Nanobody design against UPF0225 protein F9K25_04390

Target, UPF0225 protein F9K25_04390 from Pseudomonadota (possibly a single domain of it): MNAGSACPCDLGKAYAACCGPYLDHAQRPATAEALMRSRYSGYVLARKDYLLRTWHESTRPGALDLNDAGTVRWLGLKILRTEAGGPDDARGVVEFVARYKVGGKAHRLHETSRFVREGGQWFYLDGA

Starting nanobody (VHH): EVQLVESGGGLVQAGGSLRLSCVASGIDSDLNYMAWYRQPPGNERDWVATINIFYTNYADSVKGRFTVSRDNAKNTLYLQMNSLEPEDTATYYCWDRNLKIWGQGTLVTVSS

The predicted pose of the binder on its target:
């Protein structure tokens, strides 16, 4: 990663030292929060295959359309809280706010997301 | 202020169909991240379907039978429910995840 490439999930960190290993080098996030942040970066960078393979099979959509008619522009991510989701936990919760624009109109995504760890790997389950 | 109002519930025989509507009112409503939930009698509220700008998704119990859709011109979210079973009996709610508001619900009763 060049010096101008801040990580989408945390503009104070270089991409190569934050989400890049997960998105580009097949490393696995050790925590639910790290997975959640990498999935946000996956949306920003339109990494469809990453989003699908980190989605738990029971809740995975059949198709993901990242080229909708309105252009999505992500504006930032803020983690509000986590519950469990550590390296030895089986489940985790991450509450966050992401801001984005569609068709020039600003929106907020406020989600409390659930994660499960199976076979040593974290998966996104669903959110509310 | 923003309100969500569900309609279209009622009594239907097993194997039948219903279409539920959720009309959003208010300046800031846009239906960009919506869900349907249902609460069977005496049970917890269960997720049914999600629609956002990237995808639609369904609970396993309704896949292939239910379809969520949106009509932006009418500011209305729909849930088409086909091949209804008695287990689908519930109060159905729409949920706007961005605004964190629920509708008041519409009752669906499926008789055998």
């Amino acid at each position: 990663m060049n010096a101008g490439s801040a990580c989408p999930c945390d503009l104070g960190k270089a991409y190569a030292a934050c989400c890049g290993p997960y998105l580009d080098h097949a490393q696995r996030p050790a925590t639910a929060e790290a997975l959640m942040r990498s999935r946000y970066s996956g949306y920003v960078l339109a990494r469809k295959d990453y989003l699908l393979r980190t989605w738990h099979e029971s809740t995975r959509p059949g198709a993901l359309d990242l080229n909708d008619a309105g252009t999505v522009r992500w504006l930032g991510l803020k983690i509000l809280r986590t519950e469990a989701g550590g390296p030895d936990d089986a489940r985790g919760v991450v509450e966050f706010v992401a801001r984005y624009k569609v068709g020039g109109k600003a929106h907020r995504l406020h989600e409390t997301s659930r994660f499960v760890r199976e076979g040593g790997q974290w998966f996104y389950l669903d959110g509310a | 202020e923003v309100q969500l109002v569900e309609s279209g519930g009622g009594l239907v025989q097993a194997g039948g169909s219903l279409r539920l509507s959720c009309v959003a009112s208010g300046i800031d409503s846009d239906l960009n991240y919506m869900a349907w939930y249902r609460q069977p009698p005496g049970n917890e509220r269960d997720w049914v379907a999600t629609i956002n700008i990237f995808y639609t998704n369904y609970a396993d119990s309704v896949k292939g039978r239910f379809t969520v859709s949106r009509d932006n011109a009418k500011n209305t979210l729909y849930l088409q429910m086909n091949s209804l079973e008695p287990e689908d009996t519930a109060t159905y709610y729409c949920w706007d995840r961005n605004l964190k508001i629920w509708g008041q619900g519409t009752l669906v009763t499926v008789s055998s």

The site on the target includes helix residues Y40 and Y43, the strand from G62 to L66, and further strand residues such as W74, Y100, H107, L109, E111, G127 and A128. Loops contribute W55, P61, N67 and V72. Numbering is sequential along each chain and follows no antibody scheme.

All structures and outcomes here are computed, not measured, and real binding may differ. Each mutant is built on the running best and compared with it. At first that is the starting nanobody, which the model cannot place on the target with confidence.

Mutant 1. Predicted affinity for the target decreases following F54A. The mutation cuts an aromatic side chain in the binder's CDR2 down to a methyl group. Neither version has a dependable pose, so the loss cannot be traced to a particular contact.

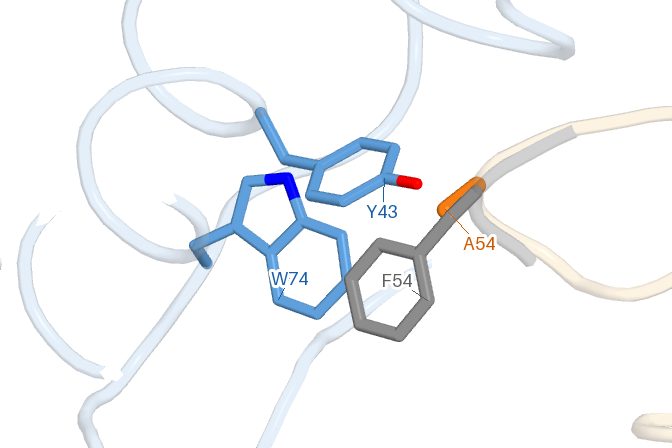
F54A near target Y43 and W74, with the old binder laid onto the new pose; in the close-ups the old side chain is gray, the new one orange and target residues blue. Here and below, any dashes link polar atoms that lie close in one sampled model; the discussion ignores those that don't recur across predictions.

Mutant 2. What F54R does to predicted binding is leave it about as it is. Arginine is charged but, unlike alanine, keeps a long side chain, which may be why it is better tolerated. The pose remains uncertain, and F54 stays.

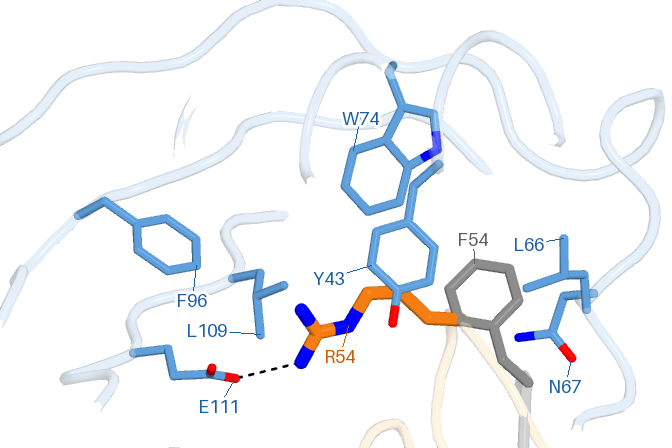
F54R with target residues including Y43, W74, L109 and E111.

Mutant 3. Computationally, the binder carrying N98W binds less well than the running best. A large indole replaces a small amide in CDR3. The binder still finds no reliable position, so there are no trustworthy contacts to explain the result.

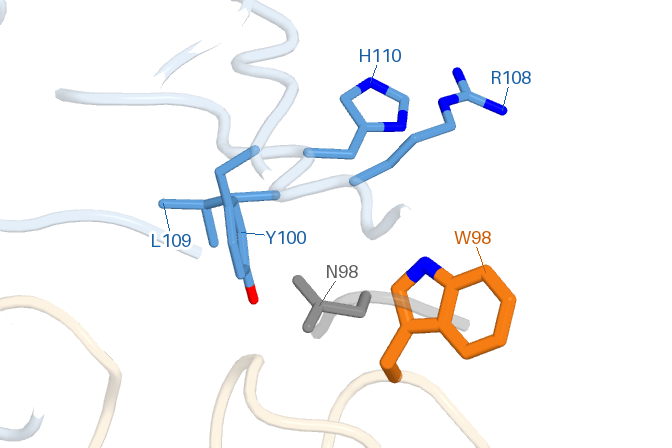
N98W with target Y100, R108, L109 and H110.

Mutant 4. N57A against the running best: much stronger predicted binding. The binder now takes a confident pose, with A57 of CDR2 resting against target P61. A methyl group suits the nonpolar proline ring, whereas asparagine may have been too large or too polar to settle there. N57A is carried forward.

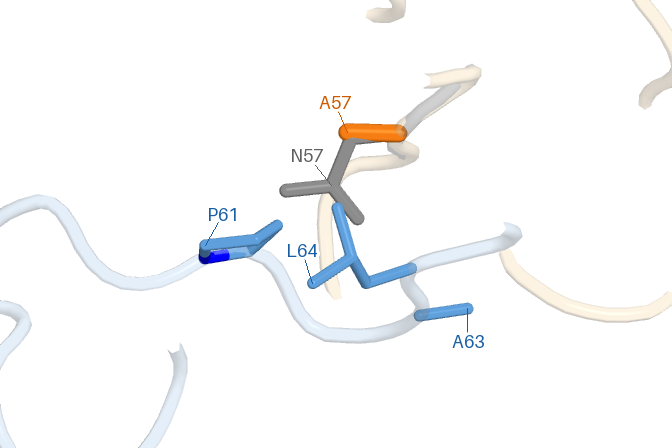
N57A with target P61, A63 and L64, the old binder laid onto the new pose.

Mutant 5. With Y55T, predicted binding gets much worse. Binder Y55, in CDR2, nestles among target Y43, W55, L64 and L66. Threonine keeps the others but does not reach W55. Binder I53 also trades target V72 and W74 for V102, and binder F54 loses target Y40. A short side chain probably underfills this hydrophobic pocket and unsettles its neighbors.

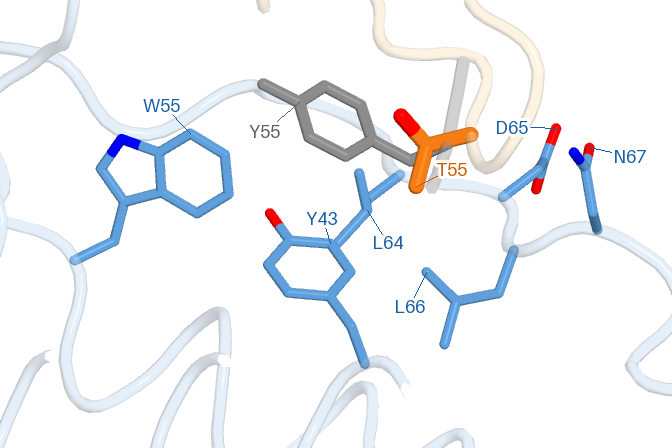
Y55T with target Y43, W55, L64 and L66.

Mutant 6. Predicted affinity increases following T56S. Both residues make the same backbone-to-backbone hydrogen bond from CDR2 to target D65, so the contacts do not explain the gain from removing a methyl group. T56S joins N57A in the running best.

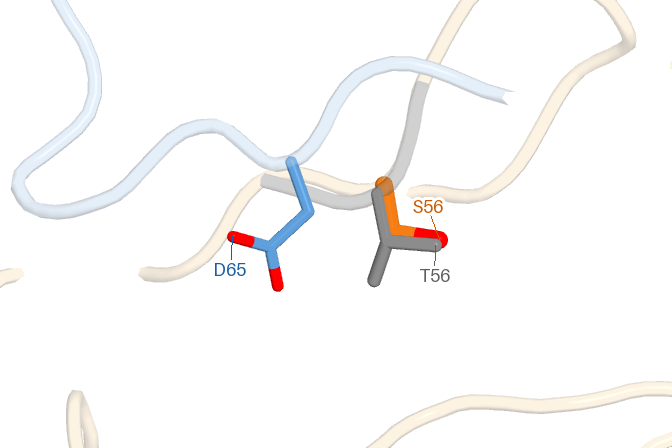
T56S beside target D65.

Mutant 7. What A57V does to modelled binding is weaken it greatly. Valine still touches target P61 and also reaches L64, while binder N52 gains contact with target L109. However, framework residue W47 comes off target P61, and binder Y55 comes off target W55. Together with the asparagine result, this suggests that position 57 has room for little more than a methyl group.

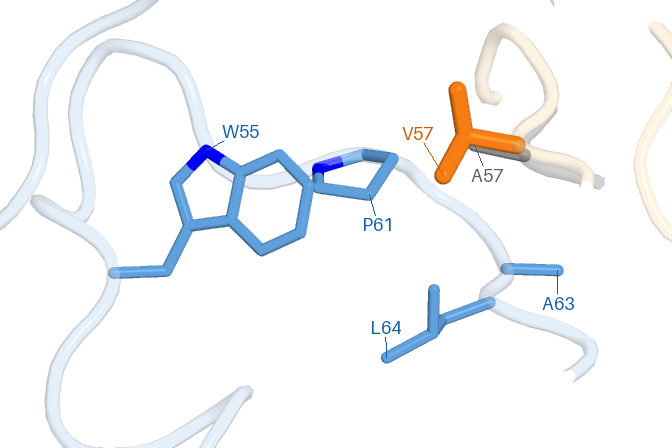
A57V with target W55, P61, A63 and L64.

Mutant 8. Computationally, the binder carrying Y33H and Y58H compares very unfavorably with the running best. In CDR1, Y33 hydrogen-bonds to target E111, whereas the shorter H33 holds no lasting contact. In CDR2, H58 keeps the backbone hydrogen bonds to target G62 and A63 but loses the tyrosine's packing against A63. Either loss could matter, and this mutant cannot separate them.

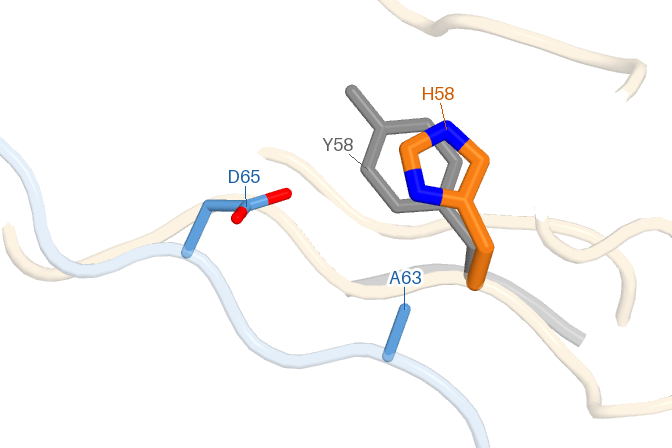
The Y58H mutation with target A63 and D65.

Mutant 9. S56D against the running best: much weaker predicted binding. Binder S56 pairs through its backbone with target D65, but with aspartate in its place the model no longer settles on a pose. Repulsion between neighboring carboxylates is a plausible cause, since uncharged serine and threonine both support the pairing.

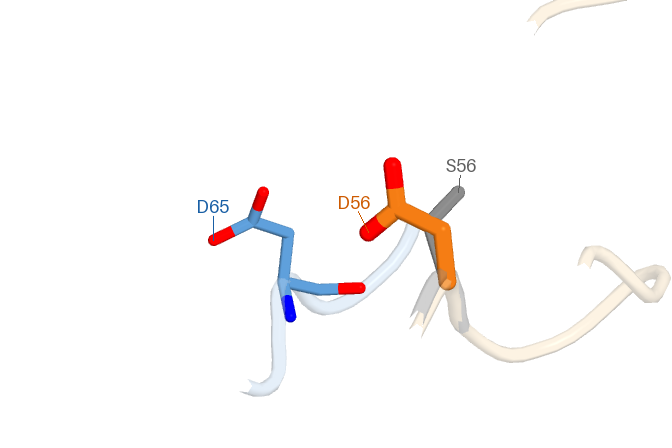
S56D beside target D65, with the mutant laid onto the earlier design's pose.

Mutant 10. When it comes to Y55D, predicted binding gets much worse. The binder adopts a different pose, in which D55 only grazes target L11 and the contacts with target Y43, W55, L64 and L66 are gone. Burying a small, charged side chain in that hydrophobic pocket would be costly, which likely explains the move.

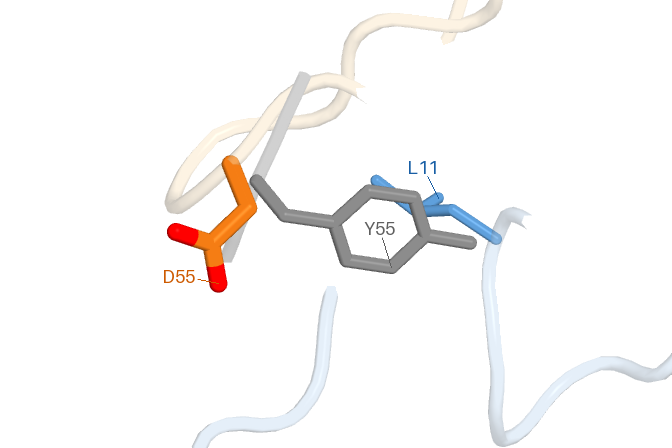
Y55D near target L11, with the old binder laid onto the new pose.

Mutant 11. Predicted affinity decreases sharply following Y55L. Leucine stays against target Y43, W55 and L64 but loses L66. Hydrophobicity alone therefore seems insufficient: a branched aliphatic side chain probably cannot span the pocket as a flat aromatic ring does.

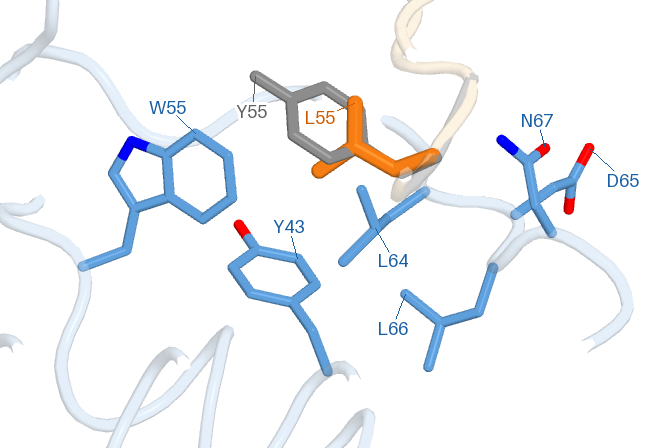
Y55L with target Y43, W55, L64 and L66.

Mutant 12. What Y55R does to predicted binding is weaken it severely. The pose shifts, and arginine keeps target W55 while leaving Y43, L64 and L66. It forms a salt bridge with target E111, hydrogen-bonds to Y124, and meets G127 through both packing and a bond to its backbone. Binder S29 gains a backbone hydrogen bond with target K105, and binder N52 engages target L109 and E111. Meanwhile binder W47 loses target P61, and binder I53 and F54 lose their backbone hydrogen bonds with target N67. The new, mostly polar contacts apparently cannot repay the lost packing and backbone pairing.

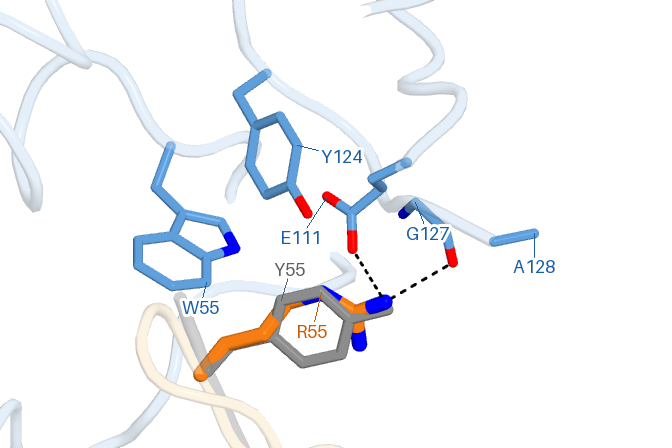
Y55R with target W55, E111, Y124 and G127, the old binder laid onto the new pose.

Mutant 13. Computationally, the binder carrying S56H binds comparably to the running best. The backbone hydrogen bond with target D65 persists. Since a ring fits here, simple bulk is unlikely to explain the threonine or aspartate results. S56 stays.

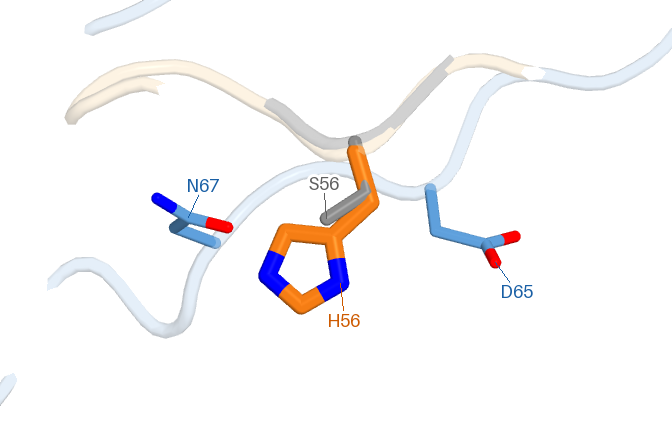
S56H with target D65 and N67.

Mutant 14. N32Q with I53V against the running best: stronger predicted binding. In CDR1, Q32 keeps the hydrogen bond to target Y100 and, being a methylene longer, also leans on H107. In CDR2, V53 does what isoleucine did, making a backbone hydrogen bond to target N67 and sitting against V72, W74 and Y100. Binder R97 loses a hydrogen bond to the backbone of target G127. The H107 contact may help, but neither mutation is tested alone, so the credit goes to the pair. Both are carried forward.

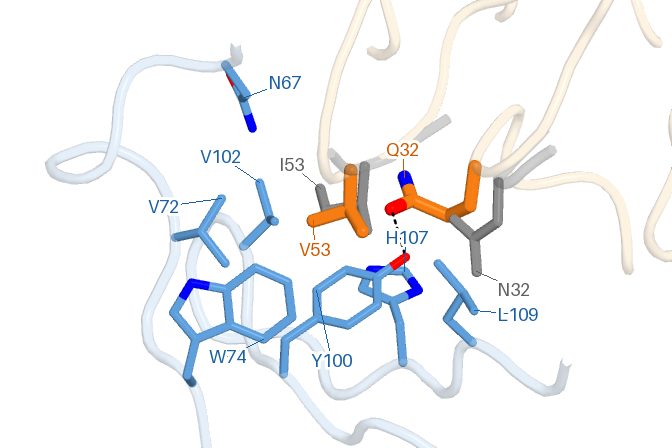
N32Q and I53V with target N67, V72, W74, Y100 and H107.

Mutant 15. With F54Y, modelled binding gets worse. Both rings lie among target Y40, Y43, W74 and L109, and both residues pair with the backbone of N67. The contacts show no reason for the loss. One possibility is that the rigid ring holds the added hydroxyl in nonpolar surroundings without a partner.

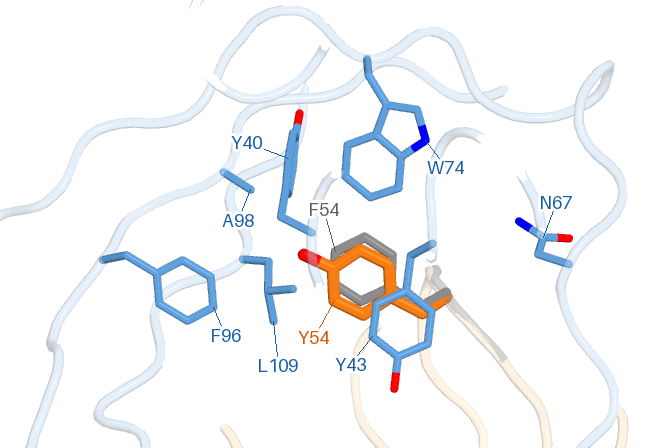
F54Y with target Y40, Y43, N67, W74 and L109.

Mutant 16. Predicted affinity decreases following Y33I. In the current running best, binder Y33 rests against target L109, and isoleucine does too. The losses lie elsewhere: binder Q32 leaves target H107, and binder R97 loses its hydrogen bond to the backbone of target A128. Tyrosine may help hold these CDR1 and CDR3 residues in place.

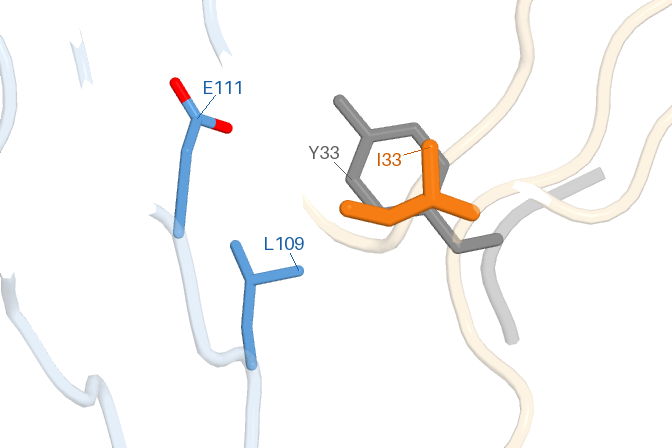
Y33I with target L109 and E111.

Mutant 17. What Y58H alone does to predicted binding is weaken it. As in mutant 8, the backbone hydrogen bonds to target G62 and A63 survive while the packing against A63 goes. A new hydrogen bond from framework residue K63 to the backbone of target G62 does not compensate. The tyrosine ring thus seems useful in itself. The drop is smaller than in mutant 8, hinting that Y33H also hurt there, although the backgrounds differ.

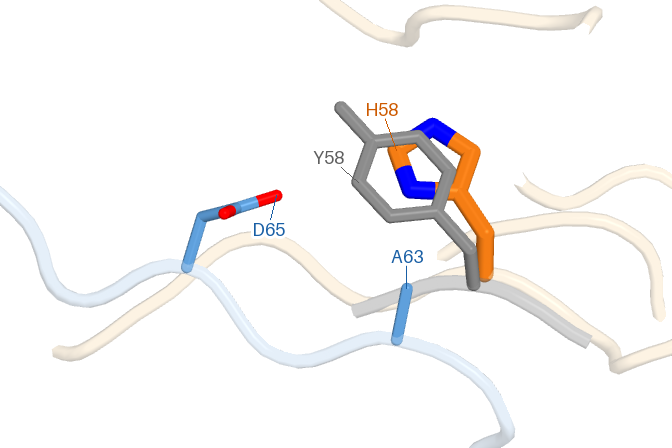
Y58H with target A63 and D65.

Mutant 18. Computationally, the binder carrying V53I and F54R is on a par with the running best. I53 makes the same contacts as valine. R54 keeps target Y43, W74 and L109 and the backbone pairing with N67, giving up Y40 but adding a salt bridge with E111. Its long hydrocarbon stem may stand in for the ring while its flexible, charged tip finds a partner.

Elsewhere, binder Q32 trades target H107 for a hydrogen bond to the backbone of R108, and binder Y33 loses target L109. Binder R97 moves its hydrogen bond from the backbone of target A128 to that of G127. The outcome agrees with mutant 2, though the two mutations could be offsetting each other. Neither is kept.

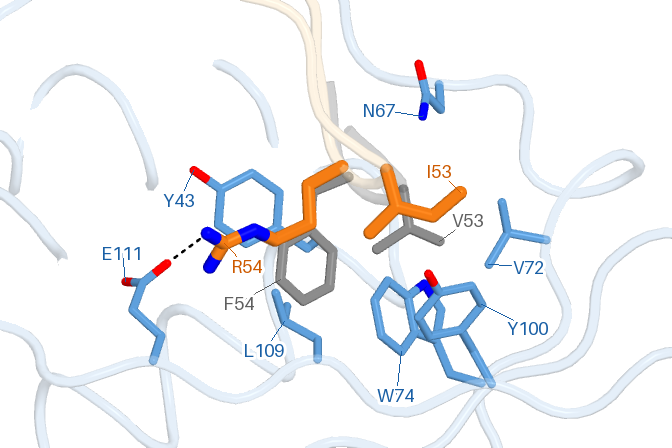
V53I and F54R with target Y43, N67, V72, W74, L109 and E111.

Mutant 19. Y55F against the running best: about equal in predicted binding. Phenylalanine retains the contacts with target Y43, W55, L64 and L66. Set beside threonine, aspartate, leucine and arginine, this suggests that the aromatic ring does the work and the hydroxyl adds little. Y55 stays.

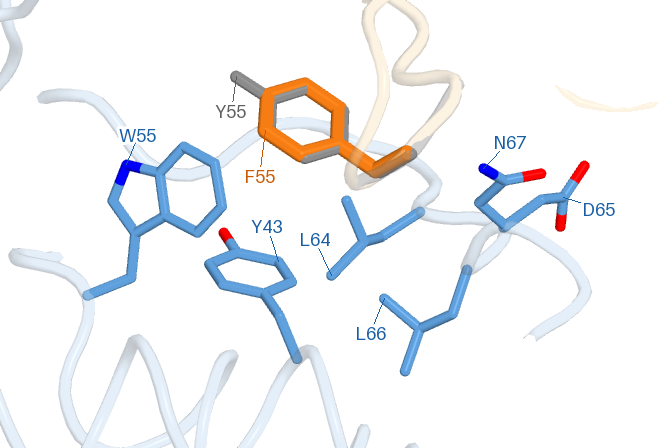
Y55F with target Y43, W55, L64 and L66.

The best design overall is mutant 14, which carries N32Q, I53V, T56S and N57A. It has a confidently modelled interface and is predicted to bind far better than the starting nanobody.

Final sequence: EVQLVESGGGLVQAGGSLRLSCVASGIDSDLQYMAWYRQPPGNERDWVATINVFYSAYADSVKGRFTVSRDNAKNTLYLQMNSLEPEDTATYYCWDRNLKIWGQGTLVTVSS

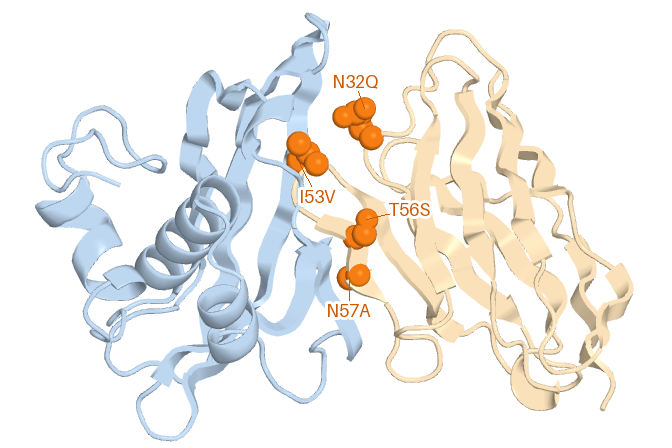
The whole final complex, with the target in pale blue, the binder in pale orange and the side chains that differ from the start as orange spheres.

The predictions favor an interface carried by CDR2, positions 53 to 58, whose backbone hydrogen-bonds to target G62, A63, D65 and N67 while its side chains fill the adjoining hydrophobic surface. Position 55 is best served by tyrosine or phenylalanine among target Y43, W55, L64 and L66. Position 57 favors a small alanine against target P61, which framework W47 also touches. Position 54 suits phenylalanine among target Y40, Y43, W74 and L109, with arginine apparently tolerated. Position 53 takes a branched hydrophobic residue against target V72, W74 and Y100. Serine or histidine suits 56, and tyrosine at 58 covers target A63.

Around that core, the predictions favor Q32, tested together with V53, reaching target Y100 and H107, and Y33 against target L109. Binder R97 forms a salt bridge with target E111 and engages A128, and framework K63 lies against target G62 and A63, though neither position is varied here.

The predictions argue against non-aromatic residues at 55, asparagine or valine at 57, aspartate at 56 beside target D65, alanine or tyrosine at 54, isoleucine at 33 and histidine at 58. Extra contacts are unlikely to help when they come at the cost of CDR2's packing or backbone pairing.